The target is the ferredoxin reductase component of 3-ketosteroid-9-alpha-monooxygenase from Actinomycetes.

Target sequence: MVVQLDGETHTVSWPRHAKLLDVLLDRGLDAPFSCREGHCGACACTLRRGKVNMEVNDVLEQQDLDEGLILACQSRPETDSVEVTYDE

Starting minibinder: GNNLLYRLTRKQIRVMVRKIAREFGERLSDNEARRVVDITIRHFEHEPRKPSYERIRAFARERVMEALEERRRRRLQ

Predicted starting complex, target first:
Amino acid sequence: MVVQLDGETHTVSWPRHAKLLDVLLDRGLDAPFSCREGHCGACACTLRRGKVNMEVNDVLEQQDLDEGLILACQSRPETDSVEVTYDE
Amino acid sequence: GNNLLYRLTRKQIRVMVRKIAREFGERLSDNEARRVVDITIRHFEHEPRKPSYERIRAFARERVMEALEERRRRRLQ
């Protein structure tokens, strides 16, 4: 997968069972978060390519989803190719 | 970066602001929300250190309360 964070682009492995936020933090990337439970929205980023599944979403509304927002703390990949950005 | 406030984008702060308003039982108009988001971004962009999520949220909460009070005053005129 590809992630844009703080103006830098990273290529990371995102296994099917892992939450996006965990992958980013384990790689040492300084991704934003607070609750990690799908309630606060601090981990939100924009999905540019691919598909994800969110386990819990108590904060993003349809407008946010239409604009490509996902919760990194709750997302697992559905597709082999995924691209996200924290800069939008 | 452009709209980033220590890794929080305009979209992220919009989500935060909307959640805060919902906790007050309210929903901001698009103009009200844009104003609160703008003020929040500008406040923290001059910070010498990255603020915590909780500091940003606390500031934004006060700005949401002010926006709701301003709305109430306008409706009484």

All structures and binding outcomes here are computed, not measured.

Problem 1. Binder Arg7 forms a salt bridge with target Asp6, Thr9 touches target Asp87 and Glu88, and Lys11 and Tyr53 hydrogen-bond to target Thr46 and the Cys40 backbone, respectively. What does R7Y/T9Q/K11N/Y53F do?

Solution. Predicted affinity falls, so the starting design remains the current lead. The salt bridge and hydrogen bonds disappear, and Gln9 keeps only target Glu88. No single loss can be blamed.

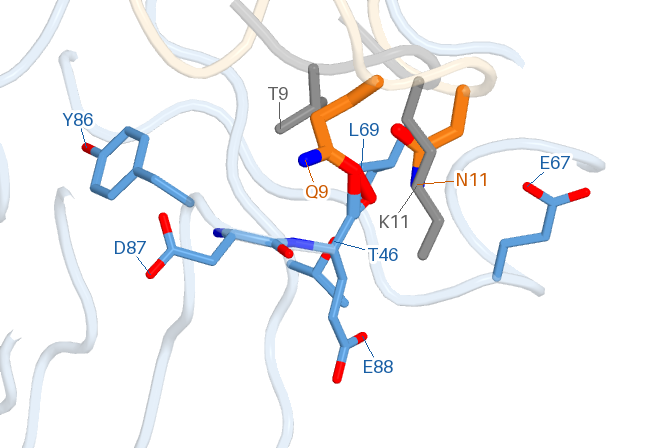
K11N/T9Q near target Thr46, Leu69 and Glu88, with old side chains gray, new ones orange and target residues blue. In every panel, a dashed line is a polar contact in that particular model; the text follows the consensus of the predictions, so the two can differ.

Problem 2. Binder Gln12 hydrogen-bonds to the target's Ala44 backbone, Arg14 pairs with target Asp64 and Glu67, and Glu54 hydrogen-bonds to target Ser34. How does Q12L/R14L/E54D fare?

Solution. It is a poorer predicted binder. Leu12 only rests against target Ala44, Leu14 disengages, and the shorter Asp54 grazes target Ser34. Leucine side chains offer neither charge nor hydrogen bonds, which probably matters here.

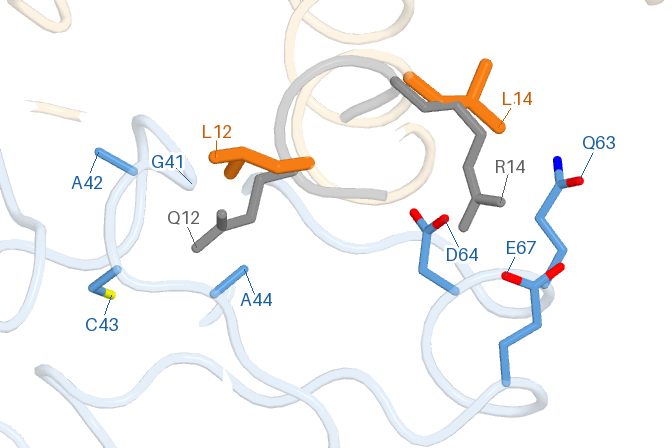
Q12L/R14L near target Ala44, Asp64 and Glu67.

Problem 3. Binder Arg22 hydrogen-bonds to the target's Asp58 backbone, and Lys50 pairs with target Asp30. What follows from replacing them and Arg14 in R14N/R22L/K50H?

Solution. This is expected to hurt. Asn14 and His50 lose contact, and Leu22 only brushes target Glu61. Removing positive charge likely weakens attraction to this acidic surface.

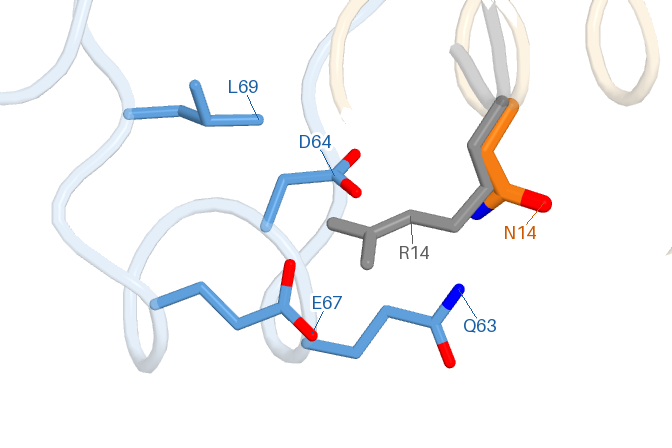
R14N near target Asp64 and Glu67.

Problem 4. Binder Arg7 meets target Asp6, Gln12 meets target Ala44, and Tyr53 lies against target Ser34 and Ala42. What about R7K/Q12H/Y53W?

Solution. The set is predicted to be tolerated, leaving the current lead in place. His12 preserves the backbone hydrogen bond, while Lys7 loses the salt bridge. Trp53 gives up tyrosine's hydrogen bond but also covers target Gly41, so its larger ring may offset some losses.

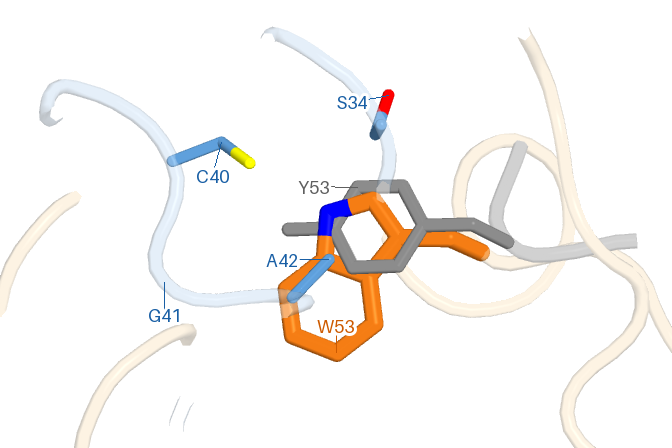
Y53W near target Ser34, Cys40, Gly41 and Ala42.

Problem 5. Binder Leu4 and Thr9 touch target Asp87, while Arg14 and Arg18, a helical turn apart, share target Asp64. How does L4Y/T9K/R14F/R18Y compare?

Solution. It is predicted to bind more weakly. The pose shifts and none of the new rings holds onto the target. Lys9 gains salt bridges to target Asp6 and Asp87, apparently too little compensation.

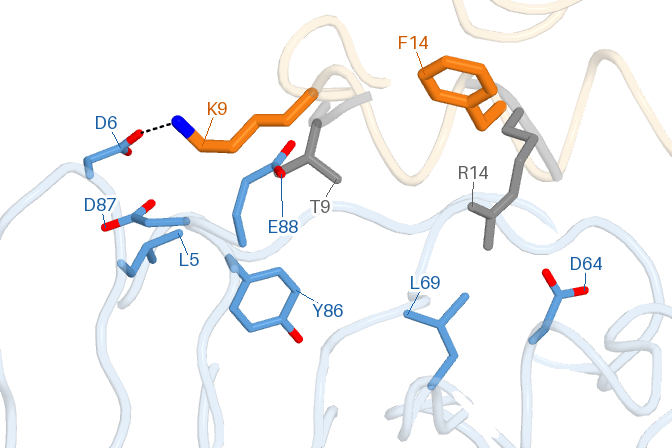
T9K/R14F near target Asp6, Asp64 and Asp87.

Problem 6. Binder Arg14 and Arg18 together engage target Glu61, Asp64 and Glu67, and Tyr53 covers target Ala42. What happens with R14Y/R18Y/Y53N?

Solution. The changes are predicted to be severely damaging. No reliable binding arrangement emerges, so new contacts cannot be read. Losing both the charges and the ring at 53 plausibly undermines separate anchors.

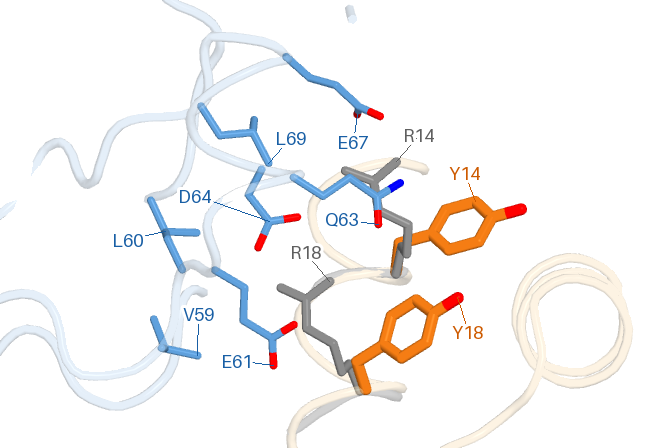
R14Y/R18Y laid onto the current lead's pose, near target Glu61, Asp64 and Glu67.

Problem 7. Binder Leu4 touches target Asp87, Arg18 pairs with target Glu61 and Asp64, Lys19 lies against target Cys40 and Val59, and Glu54 bonds to target Ser34. What does L4Y/R18K/K19F/E54M bring?

Solution. Predicted affinity falls. Lys18 retains the salt bridges, Tyr4 meets target Asp30, and Phe19 meets target His39 and Cys40. Met54 cannot maintain the Ser34 hydrogen bond, one possible cost alongside the charge lost at 19.

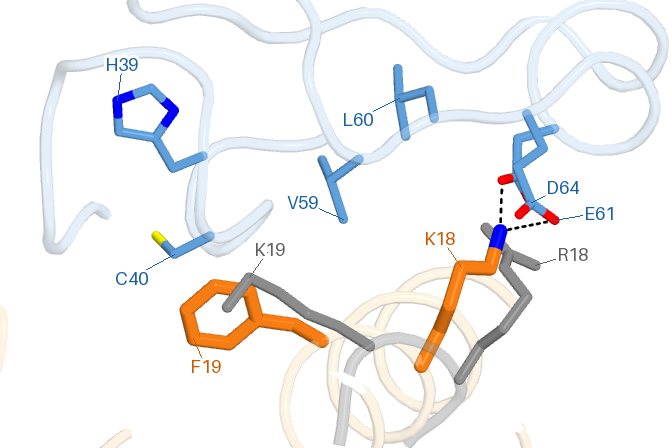
R18K/K19F near target His39, Cys40, Glu61 and Asp64.

Problem 8. Binder Val15 touches target Leu60, while Leu4, Arg14 and Glu54 hold their starting contacts. How does L4F/R14S/V15F/E54L perform?

Solution. It is a far poorer predicted binder. Phe15 spreads across target Gly41, Val59, Leu60, Asp64 and Leu69, but the other new residues disengage. Extra nonpolar contact seemingly cannot replace the lost polar bonds.

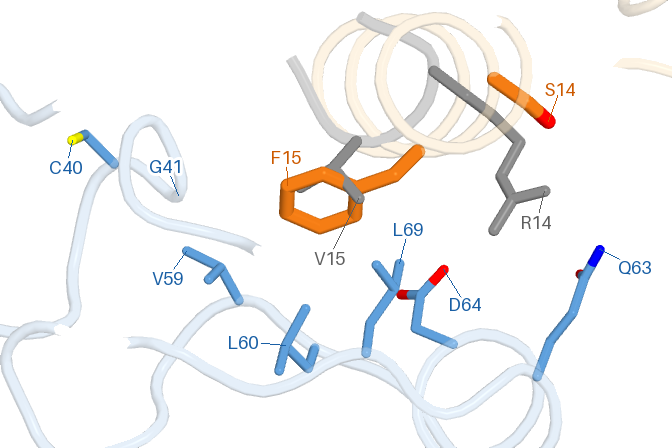
V15F/R14S near target Val59, Leu60, Asp64 and Leu69.

Problem 9. Binder Leu4 touches target Asp87, Leu8 target Pro32, Arg18 target Glu61 and Asp64, and Glu54 target Ser34. What comes of L4Y/L8M/R18G/E54K?

Solution. Binding is predicted to weaken. All the changed positions let go, although binder Arg22 picks up target Glu61. Glycine may also loosen the first helix.

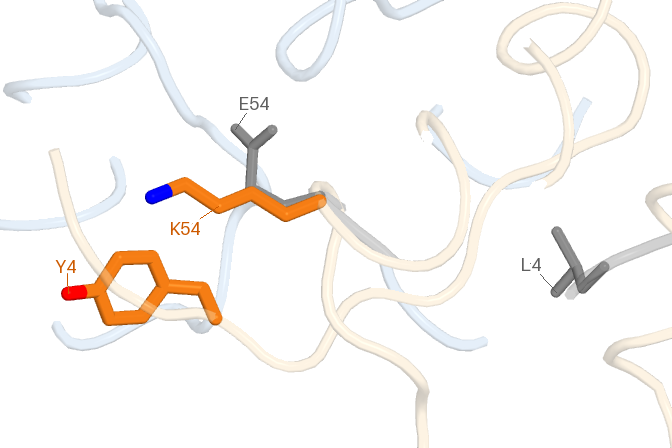
L4Y/E54K with the old binder laid onto the new pose and no target residue close enough to draw.

Problem 10. Binder Arg7 pairs with target Asp6, Val15 contacts target Leu60, and Glu54 bonds to target Ser34. What is the effect of R7E/V15P/E54I?

Solution. The combination is predicted to be damaging. Glu7 sits near target Asp6 and Asp87, likely repelling them, and Ile54 loses contact. Pro15 still reaches target Leu60 but may strain its helix.

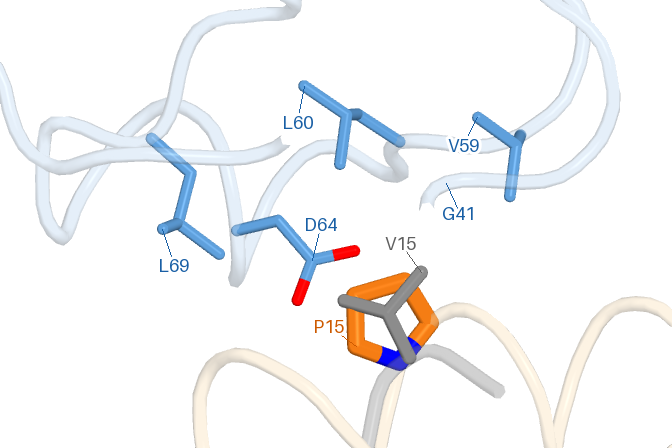
V15P near target Val59 and Leu60.

Problem 11. Binder Arg7 and Arg27 pair with target Asp6 and Glu61, respectively, while Gln12 and Val15 meet target Ala44 and Leu60. How does R7H/Q12I/V15N/R27N fare?

Solution. Predicted affinity falls sharply, and the complex cannot be modelled dependably. Removing charges while reversing the polarity at 12 and 15 may disrupt too much at once.

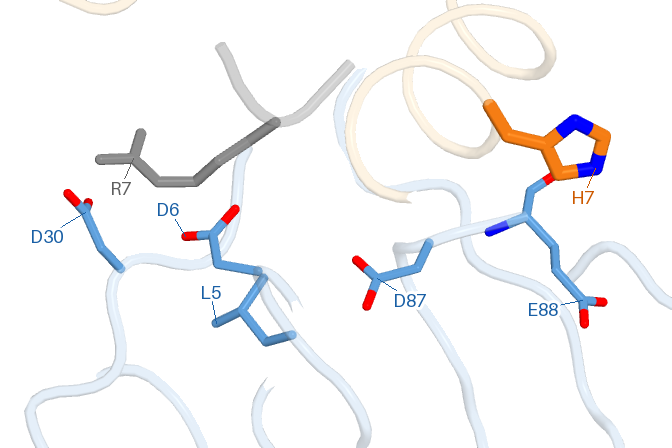
R7H laid onto the current lead's pose, near target Asp6, Asp30 and Asp87.

Problem 12. Binder Gly1 has no lasting contact, Leu8 touches target Pro32, and Tyr53 meets target Ser34, Cys40 and Ala42. What does G1S/L8Y/Y53W do?

Solution. It is predicted to bind more tightly and becomes the current lead. Ser1 stays free, Tyr8 skims target Pro32 and Ala42, and Trp53 covers target Gly41 and Ala42. Binder Gln12 and Lys19 gain hydrogen bonds to the target backbone at Ala42 and Asp58, respectively, while Arg18 loses its salt bridges. The larger rings may reseat the binder, though no change is tested alone.

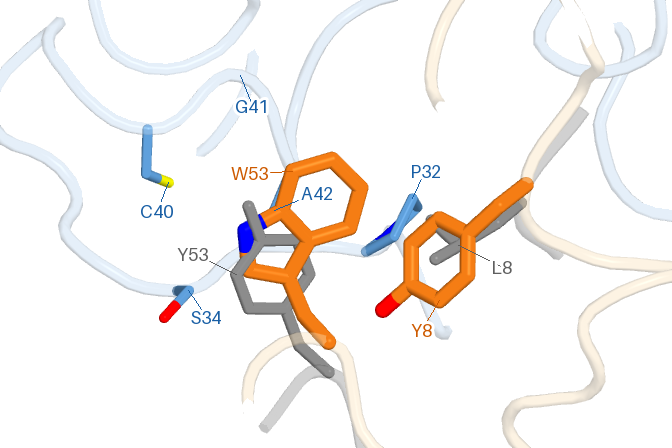
L8Y/Y53W near target Pro32, Gly41 and Ala42.

Problem 13. In the current lead, binder Tyr6 is free, Thr9 touches target Glu88, Arg14 pairs with target Asp64 and Glu67, and Lys19 bonds to target Asp58. What about Y6H/T9P/R14K/K19R?

Solution. This is expected to hurt badly. Yet Pro9 and Arg19 preserve their predecessors' contacts, and His6 reaches target Asp6. Lys14 keeps only target Glu67, with binder Arg18 picking up Asp64. The contacts do not explain so large a drop.

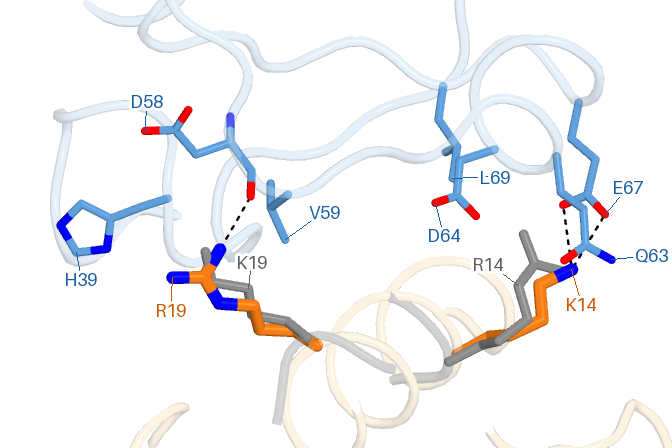
R14K/K19R near target Asp58, Val59, Asp64 and Glu67.

Problem 14. Binder Ser1 is free, Arg7 now pairs with target Asp6 and Asp30, and Arg27 with target Glu61. How does S1F/R7H/R27E compare?

Solution. It is predicted to bind much more weakly. Phe1 finds no partner, His7 makes hydrogen bonds but no salt bridges, and Glu27 faces target Glu61. Lost attraction and new repulsion probably combine.

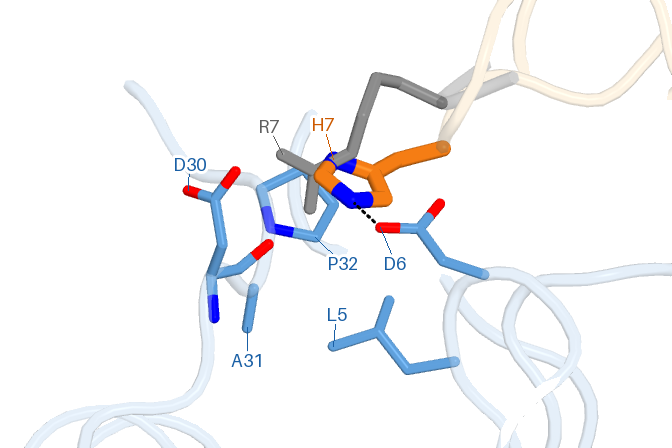
R7H near target Asp6, Asp30 and Pro32.

Problem 15. Binder Lys11 lies against target Leu69, while Arg14 and Arg27 engage the target's acidic Glu61–Glu67 stretch. What follows from K11D/R14Q/R27N?

Solution. Predicted affinity drops steeply. Asp11 brings negative charge near target Glu67, Gln14 only brushes target Gln63 and Asp64, and Asn27 disengages. Charge mismatch is the likely cause.

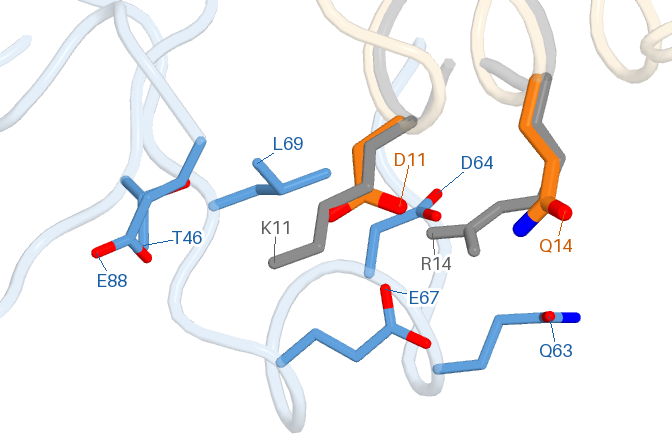
K11D/R14Q near target Asp64, Glu67 and Leu69.

Problem 16. Binder Arg7 pairs with target Asp6 and Asp30, Gln12 bonds to the target backbone at Ala42 and Ala44, and Phe24 and Ile39 have no lasting target contact. What does R7K/Q12H/F24M/I39R do?

Solution. The set is predicted to be advantageous and becomes the current lead. Lys7 keeps the salt bridges, and His12 lies against both alanines, bonding only to Ala44. Met24 and Arg39 remain off the interface. The contacts do not explain the gain, though added positive charge could suit an acidic target.

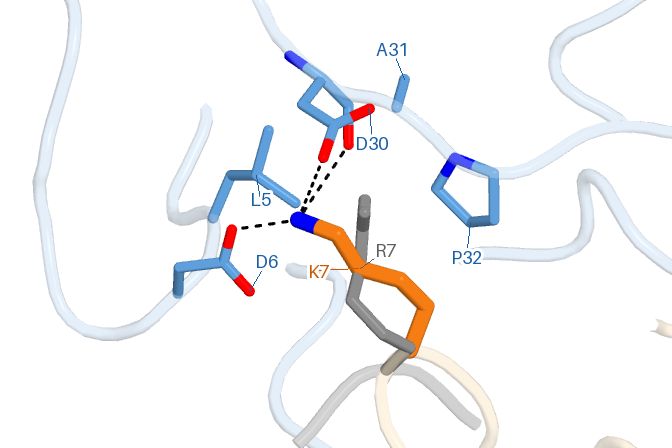
R7K near target Asp6, Asp30 and Pro32.

Design 16 is the best overall, carrying G1S/R7K/L8Y/Q12H/F24M/I39R/Y53W. It is a far better predicted binder than the start, with a confidently modelled interface.

Final sequence: SNNLLYKYTRKHIRVMVRKIAREMGERLSDNEARRVVDRTIRHFEHEPRKPSWERIRAFARERVMEALEERRRRRLQ

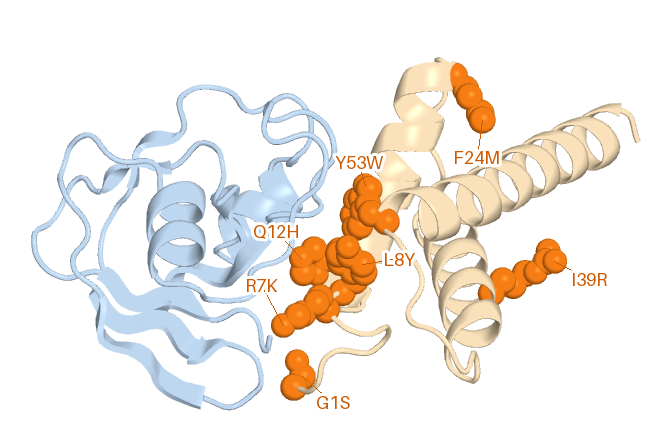
The final complex, with the target pale blue, the binder pale orange and side chains that differ from the start as orange spheres.

The predictions favor positive binder side chains facing the target's acids: lysine or arginine at 7 for Asp6 and Asp30, arginine at 14 for Asp64 and Glu67, and arginines at 22 and 27 for Glu61. Every design replacing binder Arg14 is a poorer predicted binder, whereas Arg18's salt bridges appear dispensable.

They also favor histidine or glutamine at binder position 12 to bond with the target's Ala44 backbone, Lys19 for the target's Asp58 backbone, and Glu54 for target Ser34. Binder Tyr8 against target Pro32, Val15 against target Leu60, and Trp53 over target Gly41 and Ala42 supply nonpolar contact.

The predictions disfavor acids at binder positions 7, 11 and 27, and trading polar anchors for hydrophobic bulk. Because the changes always come in groups, each individual preference remains an inference.